# Side-chain substitutions in a minibinder against a DUF4065 domain-containing protein

The site on this DUF4065 domain-containing protein from Armatimonadota mixes aliphatic side chains with glutamates, lysines and arginines, spread over helices and loops. A binder must cover the nonpolar surface while accommodating charges of both signs beside it.

Target sequence: MSRDWSKLDELILYVAQRCAGDSRFGKIKLNKILFYADFKAFLKTGKSITGENYVKQPFGPVPCHLEKRLKHLKGKDLEVVETEFFRRRQQRVVPKREARLDKFSGEEIAIVDDVIRQSANYTGSDISELSHRFSAWRVAEIGEEIPYEAALVQTGERTREKLQVAETLLKRARDARSK

Starting 94-residue minibinder: DSERRAELFIRYVRFLLRRRPRAVYRGLVAAALVKYGVPIEEASRREGLSEEDTERALYLLEGIENVFGDNPRYLRRLTRILEEAKKKIERAER

Predicted starting complex, target first:
Amino acid sequence: MSRDWSKLDELILYVAQRCAGDSRFGKIKLNKILFYADFKAFLKTGKSITGENYVKQPFGPVPCHLEKRLKHLKGKDLEVVETEFFRRRQQRVVPKREARLDKFSGEEIAIVDDVIRQSANYTGSDISELSHRFSAWRVAEIGEEIPYEAALVQTGERTREKLQVAETLLKRARDARSK
Amino acid sequence: DSERRAELFIRYVRFLLRRRPRAVYRGLVAAALVKYGVPIEEASRREGLSEEDTERALYLLEGIENVFGDNPRYLRRLTRILEEAKKKIERAER
């Protein structure tokens, strides 16, 4: 069974179009936007937008098929150019056409737009919110797949008895050591 | 619903334990020690882990607490999963 990546392709173009005015936008930020959009969609609707697989890398989660899709789209649909931002090289994805949005629901686009907006407004004022965005990825080792169920790490806005789970784990550890 | 979320999160815990049974199991023990006030350096040393492994486990423990809370049914499920992982680790360490 072959995978249809056309939805991911159009999402790449959409995000690149929406971020054209963001001097901080490059492949690394594209990776993060795709990751958060897919995982937020999973949390909200039970399904990801693209069905992509994500892997933890040093600079953040990476879509497993992004490089292959960029190669597929180069020349006709987009360009990938090197630019400089604060004396750091970045690879910027520049769309050559508008994304076709007929594959997306209104809710999916709203989620993507929300993630793009939140990514653009990194002030120093909400470190807690930034930490929540990265929590699902922080459990993984470098190179490990981050399955969509990991999104649930970030859903505990209210905990009832934090210490009860910890006590259960310590009880198991003590039982094992008494042998 | 909360039951479906717990089942999905149990799948994630099993996924991690299958790949890294020692680091995940001992990491959760170390993370619990940290939650009770043991310094992360000492908790990591006692469980034979890097501090990085313990930090990952702290995030996982928070997720477990958030999703499972104090629900006895899910805690029993977690207990069975952890006992399976412990047995696997003990076999590997012989």

All structures and effects on binding are computed by modelling, and none is measured. Each design is made from, and compared with, the current lead, which is initially the starting sequence. All substitutions are in the binder.

## p.Glu65Asp and p.Glu83Gln

With p.Glu65Asp in helix 4 and p.Glu83Gln in helix 5, predicted binding is reduced. The shorter Asp65 still rests against target Lys162, but neutral Gln83 gives up the salt bridge to target Arg172 and finds no steady partner. Binder Leu16 gains contact with target Val139. The loss cannot be assigned to either substitution alone.

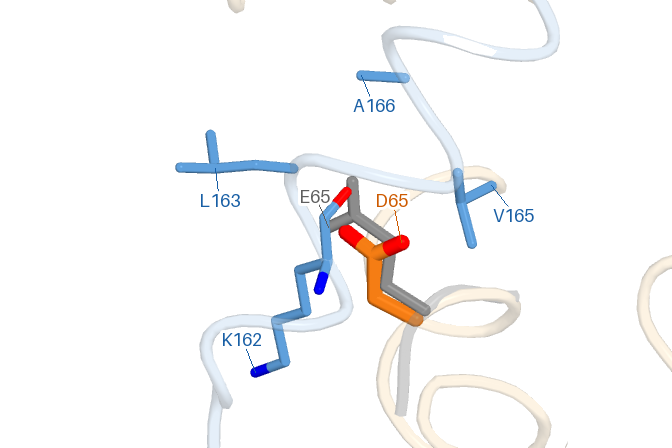
Position 65 with p.Glu65Asp (old side chain gray, new orange) near target Lys162, Leu163, Val165 and Ala166 (blue). Dashes in these pictures mark polar contacts in a single prediction; the text goes by what most predictions agree on, which may be fewer bonds.

## p.Tyr12Trp and p.Phe15Tyr

Combining p.Tyr12Trp and p.Phe15Tyr in helix 1 greatly reduces predicted binding. In the current lead, Tyr12 lies against target Val139, Pro147, Glu149, Ala150 and Val153, while Phe15 covers Pro147. The variant cannot be placed reliably on the target. A larger ring or an added hydroxyl may disturb a close fit, but their effects are not separated.

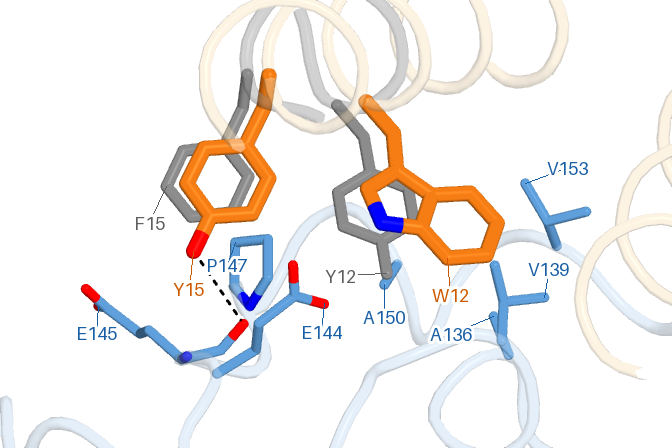
The p.Tyr12Trp and p.Phe15Tyr sites with target Val139, Pro147, Ala150 and Val153.

## p.Ala6Ile

Predicted binding is essentially unchanged by p.Ala6Ile in helix 1. Neither side chain touches the target consistently, so the added nonpolar bulk apparently has nothing to cover. Neighboring binder Arg5 loses contact with target Leu152 at no evident cost.

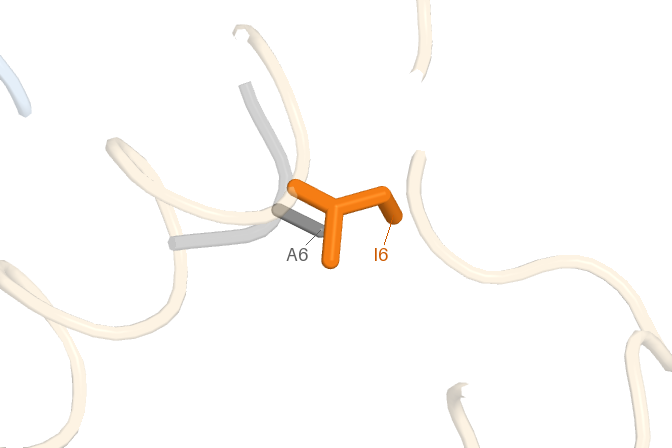
The p.Ala6Ile site, with no target residue close enough to be drawn.

## p.Leu8Asp

For p.Leu8Asp, also in helix 1, predicted binding is reduced. Leu8 lies against target Glu149, whereas the aspartate variant has no dependable modelled position. A short, negatively charged side chain probably repels that glutamate and offers less surface for packing.

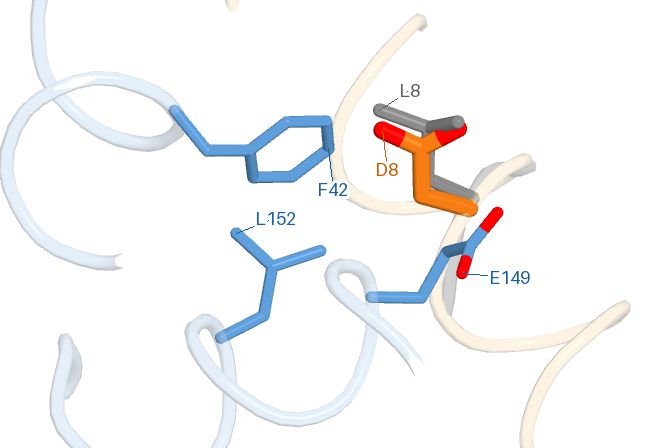
The p.Leu8Asp variant laid onto the earlier design's pose, beside target Phe42, Glu149 and Leu152.

## p.Leu8Arg

The substitution p.Leu8Arg leaves predicted binding about the same. Arg8 keeps the contact with target Glu149 and reaches Phe42, its flexible stem plausibly standing in for leucine. No salt bridge to Glu149 is seen. Elsewhere, binder Leu78 meets target Leu169, and binder Glu83 loses its salt bridge to Arg172. The starting design remains the current lead.

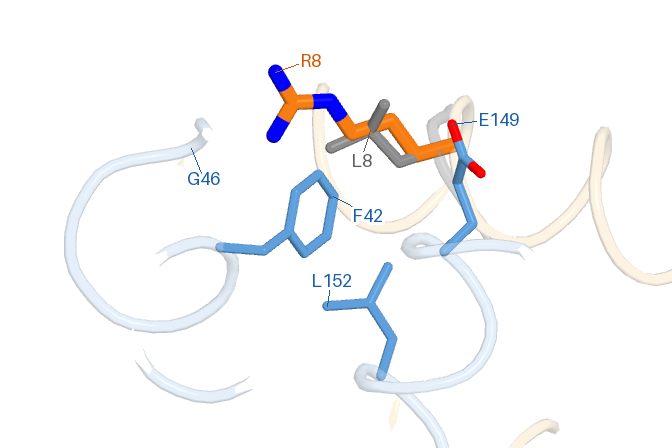
The p.Leu8Arg site with target Phe42, Glu149 and Leu152.

## p.Leu33Met and p.Lys86Arg

Together, p.Leu33Met in helix 2 and p.Lys86Arg in helix 5 improve predicted binding. Leu33 rests on target Leu170, whereas Met33 only grazes Leu170 and Arg177. Arg86 lies against target Ala176, as the lysine does. These contacts do not explain the gain, and neither substitution is tested alone. Both are carried forward in the current lead.

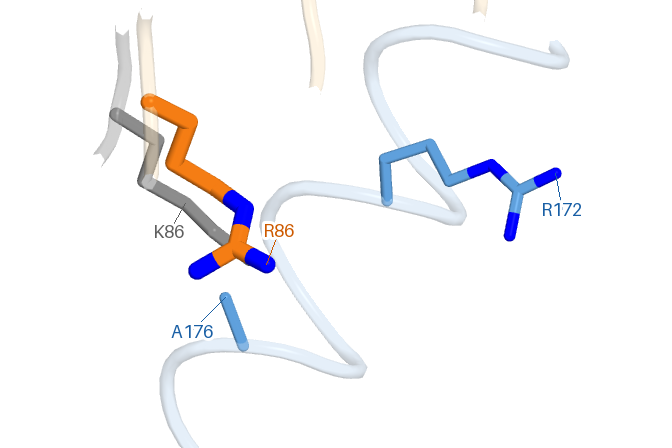
The p.Lys86Arg site with target Arg172 and Ala176.

## p.Ala32Phe

Predicted binding is reduced when p.Ala32Phe is introduced into helix 2. Alanine fits against target Ala166, Leu169 and Leu170, whereas the ring lies against Glu167, Leu170 and Arg174. Binder Tyr36 loses target Leu170, and binder Ile64 loses Val165. New interactions, including a salt bridge from binder Glu65 to target Arg158, do not compensate. The ring seems too large for the space between the helices.

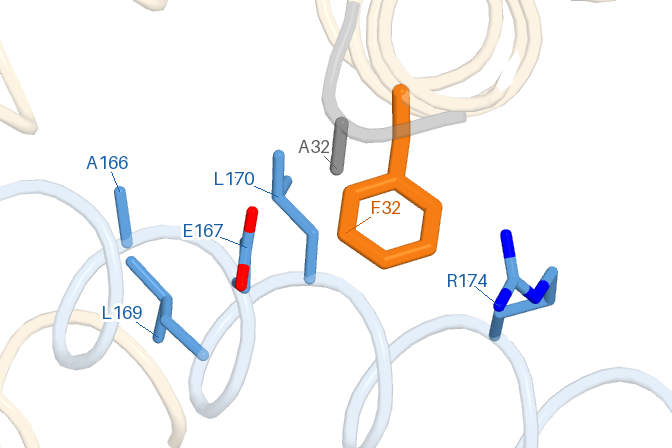
The p.Ala32Phe site with target Ala166, Glu167, Leu169, Leu170 and Arg174.

## p.Tyr36Leu

With p.Tyr36Leu in helix 2, predicted binding is improved. Leucine gives up the tyrosine's hydrogen bond to target Glu167, but keeps the packing against Leu163, Glu167 and Leu170 and adds Ala166. A compact aliphatic group may suit this largely nonpolar face better than a phenol. Binder Tyr59 gains target Ser135, while binder Ala32, Arg56 and Ile64 lose interactions with Leu170, the Ala140 backbone and Val165, respectively. Leu36 joins the current lead.

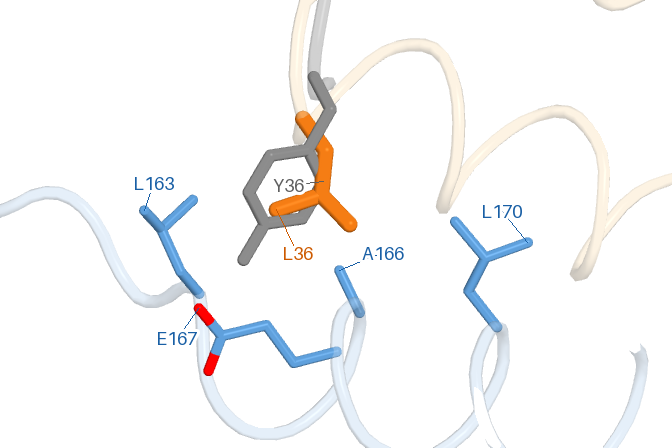
The p.Tyr36Leu site with target Leu163, Ala166, Glu167 and Leu170.

## p.Leu8Tyr

Predicted binding is sharply reduced by p.Leu8Tyr in helix 1. In the current lead, Leu8 touches target Phe42, Glu149 and Leu152, and tyrosine fails to retain Leu152. Binder Tyr59 also trades its contact with target Ser135 for a hydrogen bond to Arg138. Given the tolerance of arginine, the rigid ring is a likelier problem than length, although the contacts only partly explain so large a loss.

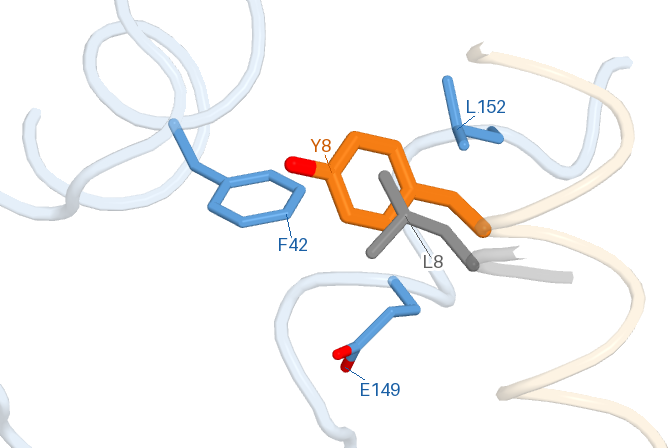
The p.Leu8Tyr site with target Phe42, Glu149 and Leu152.

## p.Arg56Lys

In helix 4, p.Arg56Lys causes a large reduction in predicted binding. Binder Arg56 lies against target Val139 and Glu141, despite the nearby positive charge of the target's own Lys56. The substituted lysine keeps only Val139. Binder Leu60 loses Val139, and binder Tyr59 again swaps Ser135 for a hydrogen bond to Arg138. Since charge is conserved, arginine's reach and broad guanidinium group probably matter.

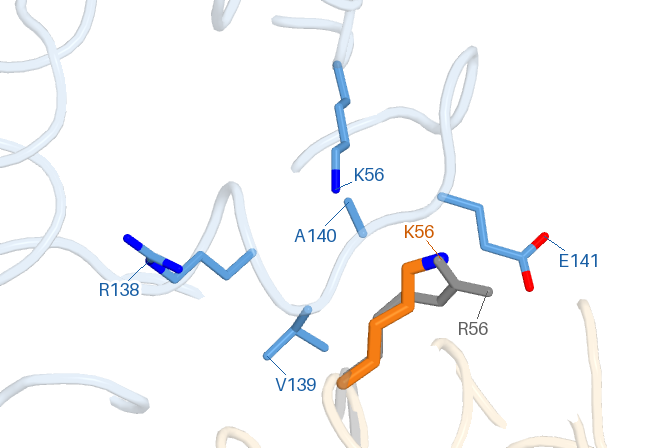
The p.Arg56Lys site with target Lys56, Arg138, Val139, Ala140 and Glu141.

## p.Phe15His

Predicted binding is strongly reduced with p.Phe15His in helix 1. Phenylalanine spans target Glu145 and Pro147, while histidine touches only Pro147. Aromatic rings often stack well on proline, and the smaller, more polar imidazole probably covers this patch less effectively.

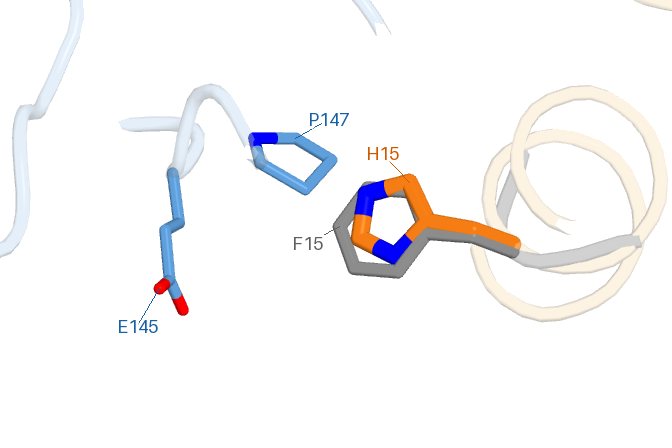
The p.Phe15His site with target Glu145 and Pro147.

## p.Leu61Asp

The helix 4 substitution p.Leu61Asp greatly reduces predicted binding. Leu61 only brushes target Val165 and Leu169, and Asp61 makes marginal contact with Arg158 instead. Binder Val29, Ala32 and Lys35 gain contacts with target Leu169, Leu170 and Leu163, respectively, to no net benefit. Direct contacts hardly explain the loss, which may reflect a charge placed in nonpolar surroundings or weakened packing within the binder.

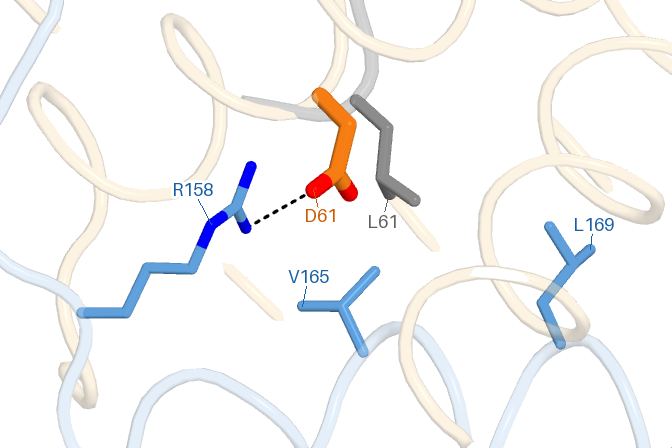
The p.Leu61Asp site with target Arg158, Val165 and Leu169.

## p.Glu65Trp and p.Gly69Ser

When p.Glu65Trp and p.Gly69Ser are combined in helix 4, predicted binding is reduced. Trp65 touches target Lys162 and Val165 just as glutamate does, but lacks a negative charge to complement the lysine. Ser69 loses glycine's faint contact with Val165. Either change could be responsible.

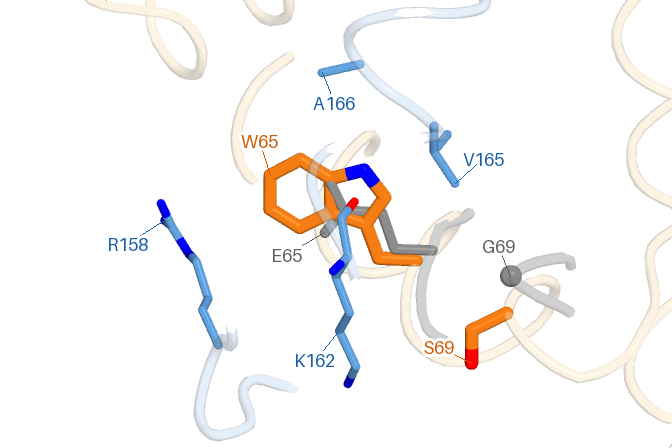
The p.Glu65Trp and p.Gly69Ser sites with target Arg158, Lys162, Val165 and Ala166.

## p.Gly69Val

The substitution p.Gly69Val improves predicted binding. Where glycine merely skims target Val165, valine rests against Glu161 and Lys162, plausibly using the aliphatic portions of these charged side chains. Binder Arg56 also forms a salt bridge with target Glu141 and is no longer close to target Lys56, while binder Leu36 loses Ala166. The gain may therefore be partly indirect. Val69 is retained in the current lead.

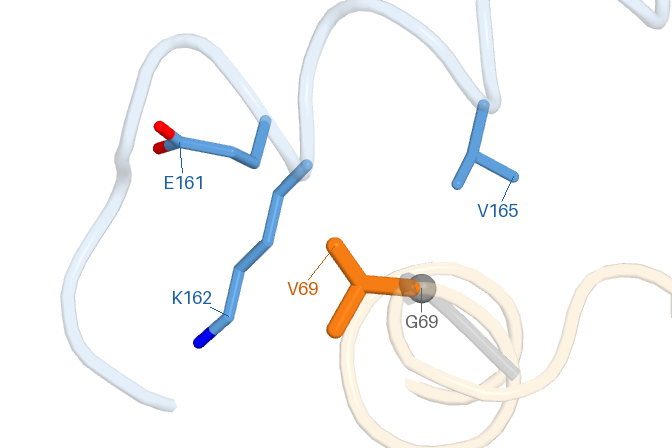
The p.Gly69Val site with target Glu161, Lys162 and Val165.

## p.Glu83Arg

Predicted binding is effectively unchanged with p.Glu83Arg in helix 5. In the current lead, Glu83 has only slight contact with target Arg172. Arginine lies against Arg172 and Ala173 and hydrogen-bonds to the Arg172 backbone. Gains elsewhere, such as binder Leu61 meeting target Ala166, come with losses, including binder Leu16 leaving Val139 and binder Val29 leaving Ala173. These changes appear to cancel, and the substitution is not kept.

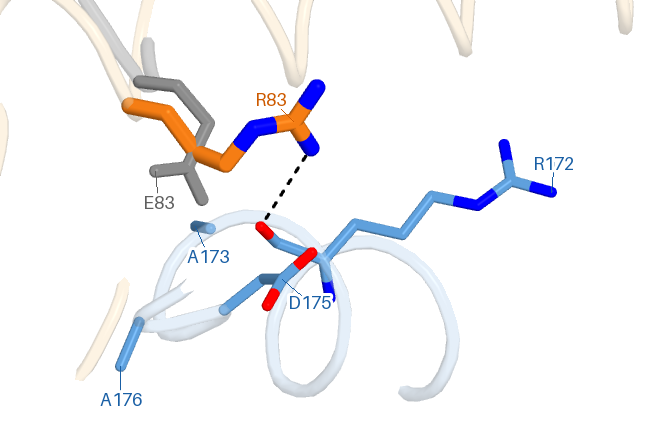
The p.Glu83Arg site with target Arg172, Ala173, Asp175 and Ala176.

## The final design

The best design carries p.Leu33Met, p.Tyr36Leu, p.Gly69Val and p.Lys86Arg. Its predicted binding is greatly improved over the start, and its interface is modelled with confidence.

Final sequence: DSERRAELFIRYVRFLLRRRPRAVYRGLVAAAMVKLGVPIEEASRREGLSEEDTERALYLLEGIENVFVDNPRYLRRLTRILEEARKKIERAER

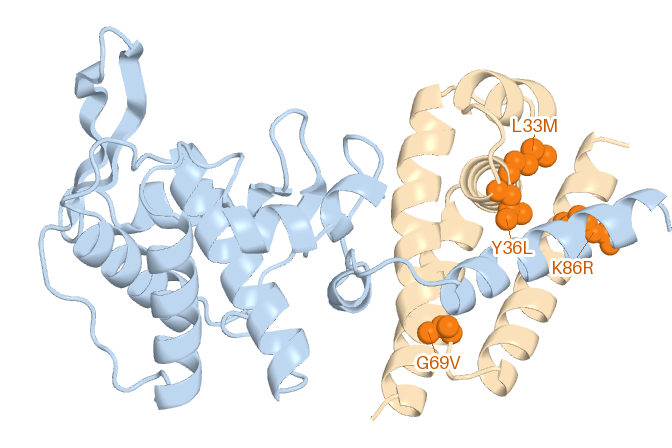
The whole final complex, with the target pale blue, the binder pale orange and side chains that differ from the start as orange spheres.

## What the predictions favor

On binder helix 1, the predictions favor a nonpolar aromatic ring at position 15 over target Pro147, beside Tyr12 and its broad contact from Val139 to Val153. Position 8 accepts leucine or flexible arginine next to target Glu149.

On helix 2, they favor a small residue at position 32 and leucine over tyrosine at position 36, facing the target helix from Leu163 to Leu170. Met33 and helix 5's Arg86 are supported only as a pair.

On helix 4, they favor arginine at position 56, which joins binder Arg20 in pairing with target Glu141. Leucine is preferred to aspartate at position 61, and valine to glycine at position 69, beside target Glu161 and Lys162. Glu65 is reasonable to keep, although it is never varied alone. Positions 6 and 83 appear comparatively tolerant.

The predictions argue against aspartate at positions 8 and 61, aromatic bulk at 8 and 32, histidine at 15, lysine at 56, and enlarging the rings at 12 and 15 together. Overall, the models suggest that this target rewards well-fitted nonpolar side chains and a well-placed arginine more than added bulk or extra hydrogen bonds.